# Mutating a nanobody against a UPF0102 protein

The target is UPF0102 protein UZ05_CHB002000776, from the Bacteroidota/Chlorobiota group: MNLGKRGEEIARKYFEELGFELAAENYRFERAETDLIVKDDSKKLIVFVEVKTRRNKKYGEPEESISEKKVQQLIKSAQGFVMMNPQYEDYEKRFDVASIMITGGKEELRHLENVI

The starting binder is a 117-residue nanobody: EVQLVESGGGLVQPGGSLRLSCVGSGRGNEFPFQGWYRQAPGQEPEFLARINRGGRTNYADSVKGRFTISRDLAKSTVYLQMDYLKPEDTAVYYCNAIDTTYLGFAWGQGTQVTVSS

A model of the two together, with the target as the first chain:
């Protein structure tokens, strides 16, 4: 299992442990992609998650900025997802980052909410 | 639906400063994701700055160091402080936000900024 796929698996389990249900993985709409989509129907909430996985922590690693291009891609894929799944039209949409560090078999996840 | 109203534009001399405001209203009082763009005649809109829901800011290279985006959550207002203005900054300035329920963009009507001697 490559590093990126391992990170996505870790993120999926993390959100499931928080009580979210999986809605989609590696969702793509018109060349725009979202790594992980989870939902909580009781809150009428869908979360679009960008998963970032690394092996090495150098310095000051808490901040996960997203380029304007990636912002537009996440929004586009989210629009596509809702278009194809109209039952979620009135859900709140949230965009998060899951940053995962894998070092020597240890896994650390940092969850950043509302990055858009 | 989020509704946006820009203000604060006007005529200023080169080297001067202006502070633009973007007031959000409409459905919900959540602080909307907001950015600033500008458009000069005959050109495509240019991204300038964004402040996300978590408070992080991003700037276009063309304005970094001169423009500062900020917000006042209690007033549902986002600001663009523009310093060291140049004639090239002359444009109509727009704010936008995304409706996080329906994923539609809301745009203001724009405010004219003219930098001229």
């Amino acid at each position: 299992m490559n590093l990126g796929k391992r990170g996505e698996e870790i993120a999926r389990k993390y959100f499931e442990e928080l009580g979210f249900e999986l809605a989609a993985e590696n969702y793509r709409f018109e060349r725009a992609e979202t790594d992980l989509i989870v939902k909580d129907d009781s809150k009428k909430l869908i979360v679009f998650v960008e998963v970032k996985t690394r092996r090495n922590k150098k310095y000051g690693e808490p901040e996960e900025s997203i380029s304007e291009k990636k912002v537009q891609q996440l929004i586009k894929s989210a629009q596509g997802f809702v278009m194809m799944n109209p039952q979620y039209e009135d859900y709140e949409k949230r965009f998060d980052v899951a940053s995962i560090m894998i070092t020597g078999g240890k896994e650390e996840l940092r969850h950043l909410e509302n990055v858009i | 639906e989020v509704q946006l109203v820009e203000s604060g534009g006007g005529l200023v001399q080169p080297g001067g400063s202006l502070r633009l405001s973007c007031v959000g209203s409409g459905r919900g009082n959540e602080f909307p994701f907001q950015g600033w763009y500008r458009q000069a005649p005959g050109q495509e809109p240019e991204f300038l700055a964004r402040i996300n829901r978590g408070g992080r800011t991003n700037y276009a290279d063309s304005v970094k160091g001169r423009f500062t985006i900020s917000r006042d959550l209690a007033k549902s207002t986002v600001y663009l402080q523009m310093d060291y203005l140049k004639p090239e900054d002359t444009a109509v300035y727009y704010c936008n936000a995304i409706d996080t329920t329906y994923l539609g963009f809301a745009w203001g009507q724009g405010t004219q900024v003219t930098v001229s001697s």

Residues are numbered sequentially along each chain, without an antibody numbering scheme. All structures and outcomes here are computed predictions, unverified by measurement.

The target site spans helical residues (E68, I75, A78, Q79), strand residues (E92, K93, F95) and loops (E89 to Y91, N114 to I116). The starting binder's CDR2 forms salt bridges from R50 to target E68 and from R53 to target E92. Its CDR3 lies against the helical surface and pairs with the backbone of target K93.

Each step mutates the reference, meaning the best design so far. Residues below belong to the binder unless marked as the target's.

## Step 1: I98L

What consequence would you predict for target engagement from I98L? Probably stronger engagement.

Both side chains at this CDR3 position rest against target I75. The partner is unchanged, so leucine's different branching may simply fit this hydrophobic surface better. I98L enters the reference.

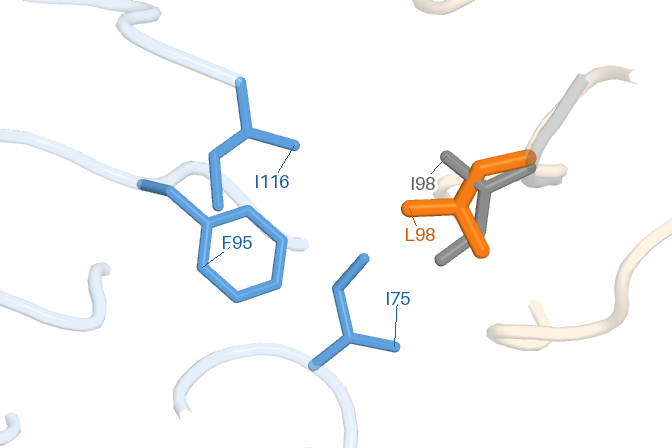
I98L near target I75, F95 and I116, with the old side chain gray, the new one orange and target residues blue. Dashes in these pictures mark polar contacts in a single prediction; the text counts only contacts that most of the models share.

## Step 2: T57Y and F105W

What's the likely effect of T57Y with F105W? Likely no real change in binding.

Position 57 in CDR2 makes no lasting target contact with either side chain. In CDR3, W105 covers target I75 as phenylalanine does, and elsewhere G54 gains a backbone hydrogen bond with target N114. The larger side chains bring no net benefit, and the reference stands.

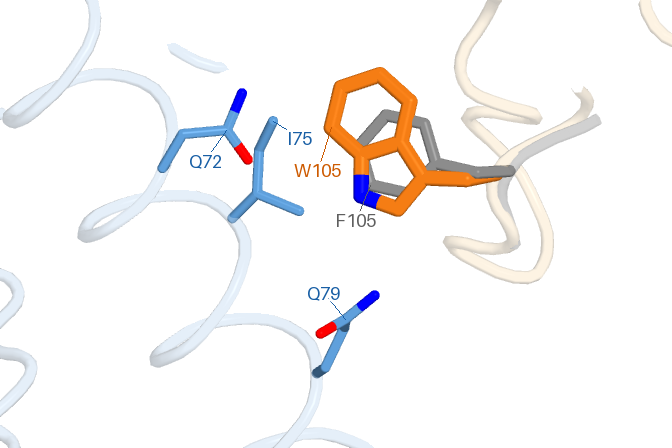
F105W beside target Q72, I75 and Q79.

## Step 3: N52G and R53M

Should the variant with N52G and R53M keep, gain or lose binding? It is likely to lose a great deal.

In CDR2, glycine gives up N52's hydrogen bond to the target N114 backbone and most of its packing against target V115 and I116. Methionine cannot keep the salt bridge to target E92. New contacts, including a backbone hydrogen bond from M53 to target I116, apparently fail to compensate. Either mutation could be responsible, and both are dropped.

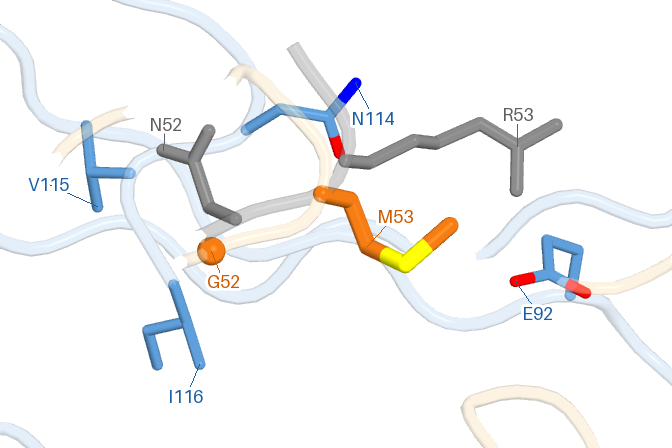
N52G and R53M with target E92, N114, V115 and I116.

## Step 4: G54D

How would G54D affect target engagement? Probably no change in engagement.

This CDR2 glycine only grazes target N114, and aspartate only grazes target E113 and N114. N52 loses its hydrogen bond to the target N114 backbone, which suggests that bond is dispensable. The reference keeps glycine.

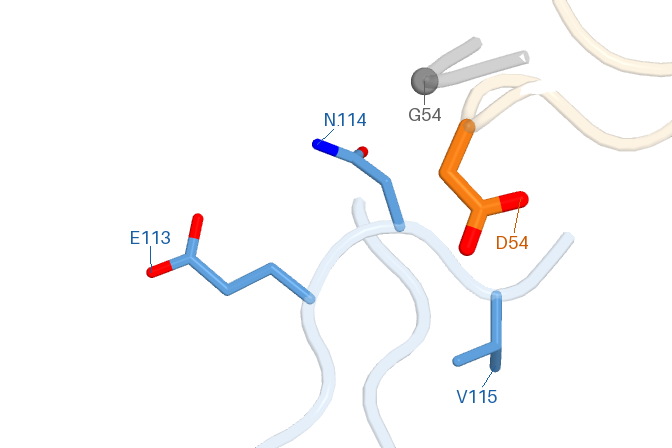
G54D near target E113, N114 and V115.

## Step 5: T101D

What's the likely effect of T101D? Likely a large loss in binding.

T101 in CDR3 touches target D90 and hydrogen-bonds to target E92 and, through its own backbone, target K93. The variant cannot be placed reliably, so its contacts are unknown. Repulsion from the acidic target residues E89, D90 and E92 is a plausible cause. Threonine stays.

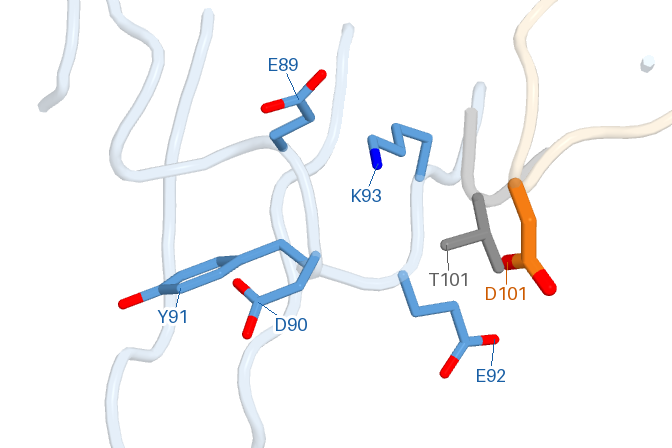
T101D alongside target E89, D90, Y91, E92 and K93.

## Step 6: T100W

Is the T100W variant expected to keep, gain or lose binding? It is likely to keep it.

Tryptophan at this CDR3 position lies against target K93 and F95, and its backbone still bonds to that lysine. However, positions 100 and 101 both lose hydrogen bonds to target E92. Added packing may offset the lost polar contacts. The reference is unchanged.

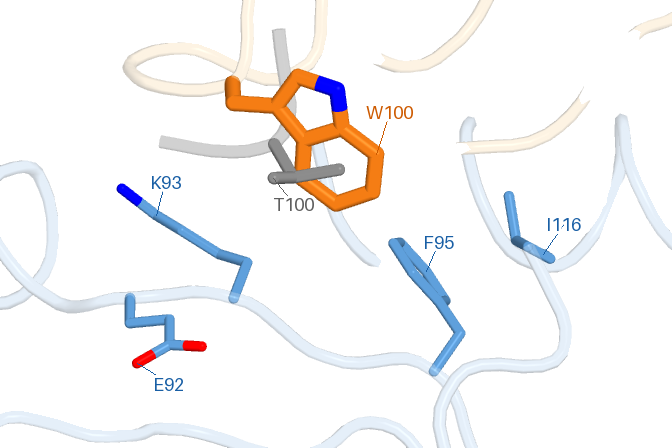
T100W with target E92, K93, F95 and I116.

## Step 7: R53N and Y102V

What do you predict for target engagement after R53N and Y102V? Probably much weaker engagement.

N53 still touches target N114 but lacks the salt bridge to target E92. In CDR3, the small valine loses tyrosine's contacts with target E89 and D90. As in step 3, a large loss accompanies removal of R53, though the second mutation again clouds the cause. Neither is kept.

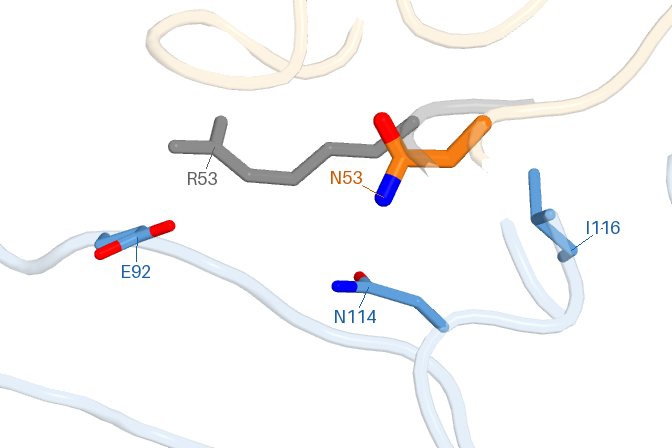
R53N near target E92, N114 and I116.

## Step 8: P32L and Y102H

What's the likely effect of P32L with Y102H? Likely a gain in binding.

P32 in CDR1 has no stable target contact, whereas leucine reaches target F95. H102 gives up contact with target D90 but adds a hydrogen bond to target E89. Elsewhere, F33 meets target I75 and R56 meets target V115, while T100 and T101 lose hydrogen bonds to target E92. Broader hydrophobic packing, the histidine bond or both could explain the gain. Both mutations join the reference.

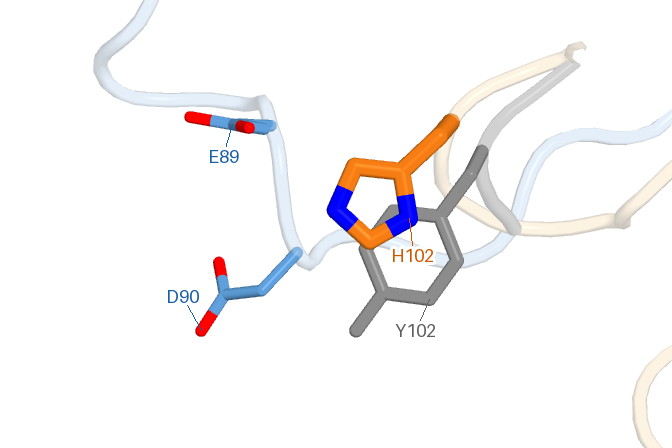
Y102H beside target E89 and D90.

## Step 9: R50W and R53Q

Would you expect R50W with R53Q to keep, gain or lose binding? The pair is likely to lose binding heavily.

In the reference, these CDR2 arginines pair with target E68 and E92, and R50 also touches target V71. Neutral replacements cannot form either salt bridge, which may explain why the model finds no dependable placement. Both arginines stay.

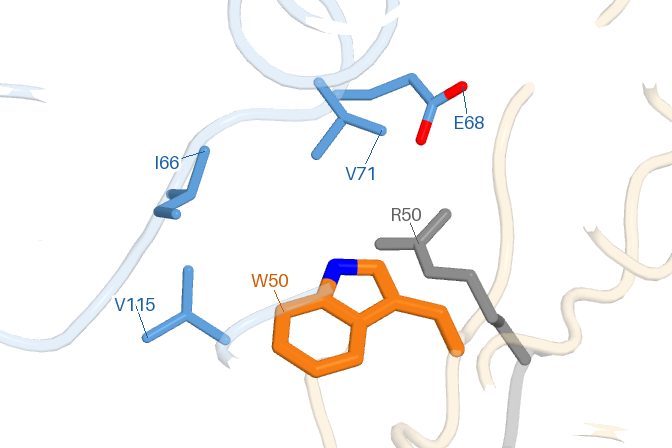
R50W with target I66, E68, V71 and V115.

## Step 10: T100S and F105K

How should target engagement respond to T100S and F105K? Probably with weaker engagement.

S100 retains a backbone hydrogen bond to target K93 but loses threonine's packing against target E92. K105 leaves target I75 and hydrogen-bonds to target Q72. A charge may suit this hydrophobic patch poorly, although the step does not separate the mutations. The reference stands.

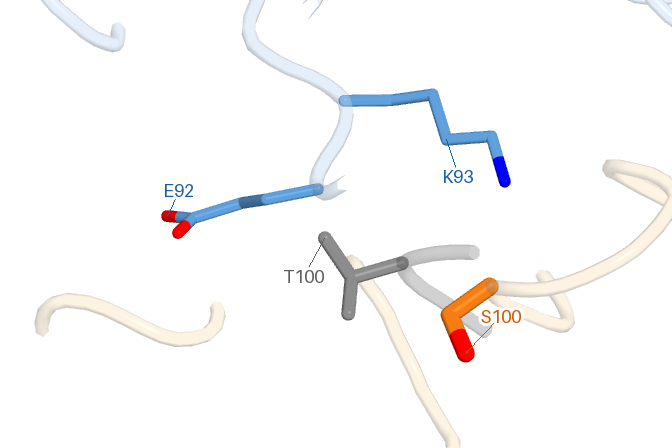
T100S next to target E92 and K93.

## Step 11: F33L and N58Y

What's the likely effect of F33L with N58Y? Likely a loss in binding.

F33 in CDR1 spans target I75 and I116, while the smaller leucine reaches only the latter. In CDR2, Y58 turns a glancing contact with target V115 into a hydrogen bond to its backbone, but R56 loses contact with that valine. Reduced packing may outweigh the new bond. Neither mutation is kept.

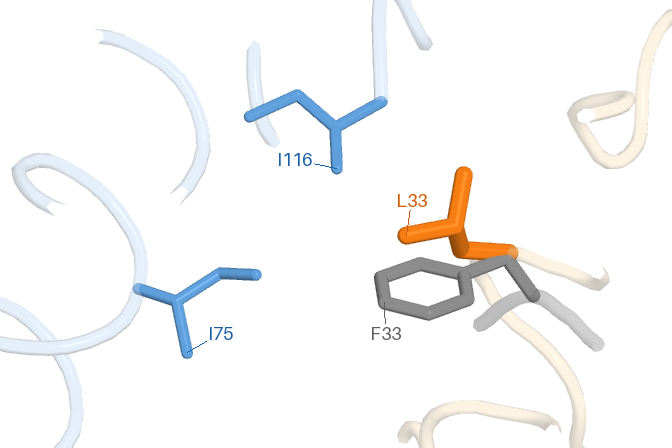
F33L beside target I75 and I116.

## Step 12: T101Y and F105L

Should the variant with T101Y and F105L keep, gain or lose binding? It is likely to keep it.

Y101 preserves threonine's contacts with target D90 through K93, suggesting that charge, more than size, is the problem in step 5. L105 leaves target I75 and only brushes target Q79. Meanwhile, L103 gains target V82 and T100 loses its bonds to target K93. The ring at 105 appears dispensable in this combination. The reference is unchanged.

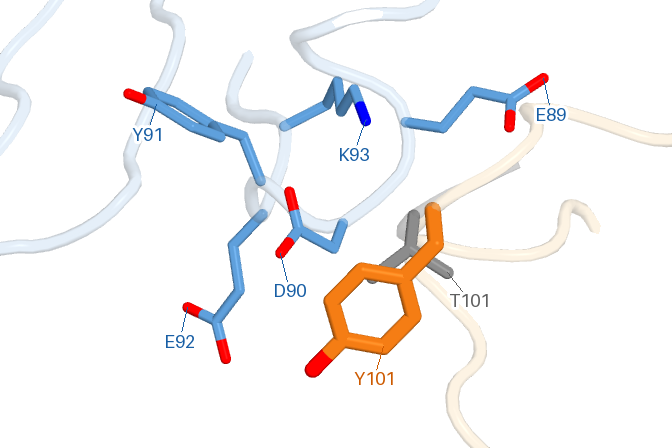
T101Y alongside target E89, D90, Y91, E92 and K93.

## Step 13: L32E and L103F

What consequence would L32E with L103F have for target engagement? Probably much weaker engagement.

In the reference, L32 touches target F95, and L103 in CDR3 nestles against target A78, Q79 and K93. The variant has no reliable bound arrangement. Glutamate may be unwelcome beside an aromatic face, and phenylalanine may crowd the helix. Both mutations are dropped.

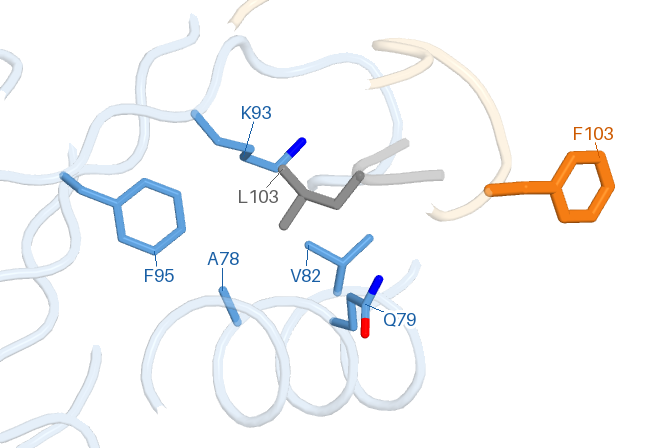
L103F, overlaid on the earlier design's pose, with target A78, Q79, V82, K93 and F95.

## Step 14: L32R and L103A

What's the likely effect of L32R with L103A? Likely a large loss in binding.

The same leucines are replaced, and the variant's placement is again uncertain. Arginine would bring charge toward target F95, while alanine would probably leave a gap beside target A78 and Q79. Either could be costly, and the reference keeps both leucines.

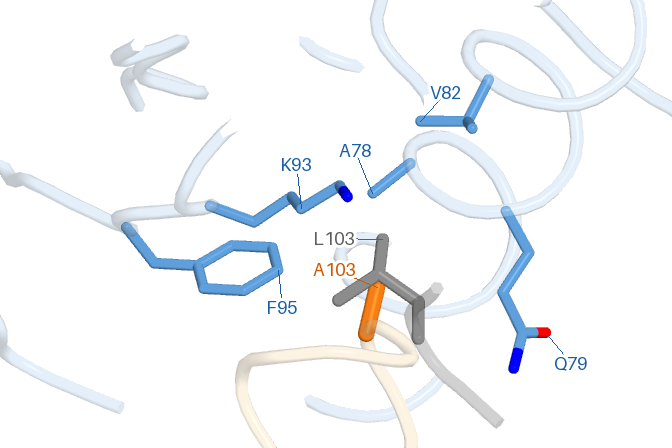
L103A with target A78, Q79, V82, K93 and F95.

## Step 15: L103R

Is the L103R variant expected to keep, gain or lose binding? It is likely to lose a great deal.

This mutation alone leaves the model unable to settle on a complex. Arginine would put a long, positively charged side chain into leucine's largely nonpolar niche, next to the positive target K93. This suggests that position 103 could also account for the losses in steps 13 and 14. Leucine stays.

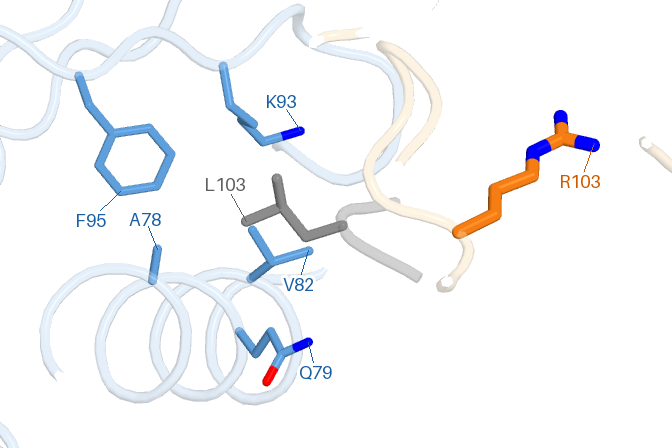
L103R, overlaid on the earlier design's pose, with target A78, Q79, V82, K93 and F95.

## Step 16: T57I and T100S

What do you predict for target engagement after T57I and T100S? Probably stronger engagement.

Like threonine, I57 has no persistent target contact. S100 hydrogen-bonds to target E92, where threonine only packs, and keeps the backbone pairing with target K93 while losing another bond to that backbone. T100S also appears in the weaker variant of step 10, so the contacts do not fully explain the gain. Both mutations enter the reference.

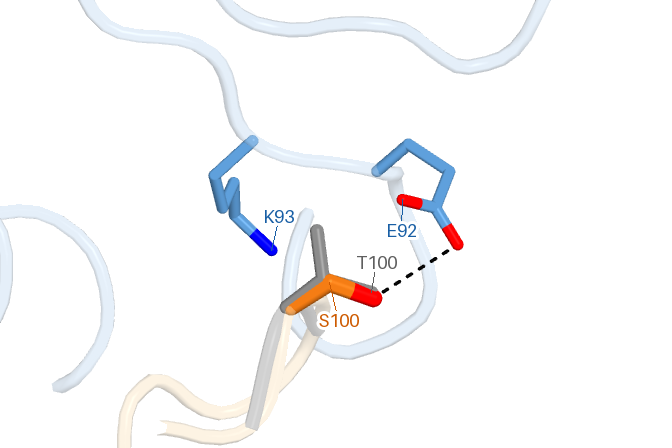
T100S next to target E92 and K93.

## The resulting design

The best design overall carries P32L, T57I, I98L, T100S and Y102H. Its interface is modelled with confidence, and it is predicted to bind far better than the start, although H102's bond to target E89 does not persist.

Its sequence is: EVQLVESGGGLVQPGGSLRLSCVGSGRGNEFLFQGWYRQAPGQEPEFLARINRGGRINYADSVKGRFTISRDLAKSTVYLQMDYLKPEDTAVYYCNALDSTHLGFAWGQGTQVTVSS

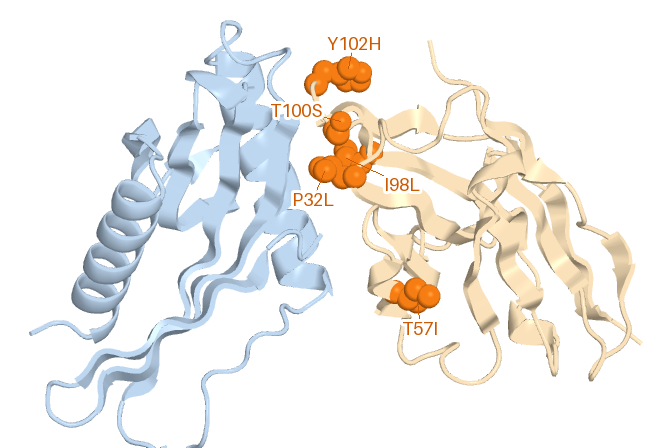
The whole final complex, with the target pale blue, the binder pale orange and side chains that differ from the start as orange spheres.

## What this target wants

The predictions favor hydrophobic side chains over the target's helical surface and neighboring strand. Leucine has the clearest support at 103, against target A78 and Q79, and at 98, against target I75. Paired mutations also point to L32 on target F95 and F33 across target I75 and I116.

Around this core, they favor arginines at 50 and 53 for target E68 and E92, and an uncharged 100 and 101 whose backbones can bond to target K93. Position 105 appears to accept several nonpolar side chains.

They argue against aspartate at 101 and arginine at 103. Less certainly, because the mutations come in pairs, they also disfavor removing R50 or R53, resizing L103, and placing charge at 32 or 105.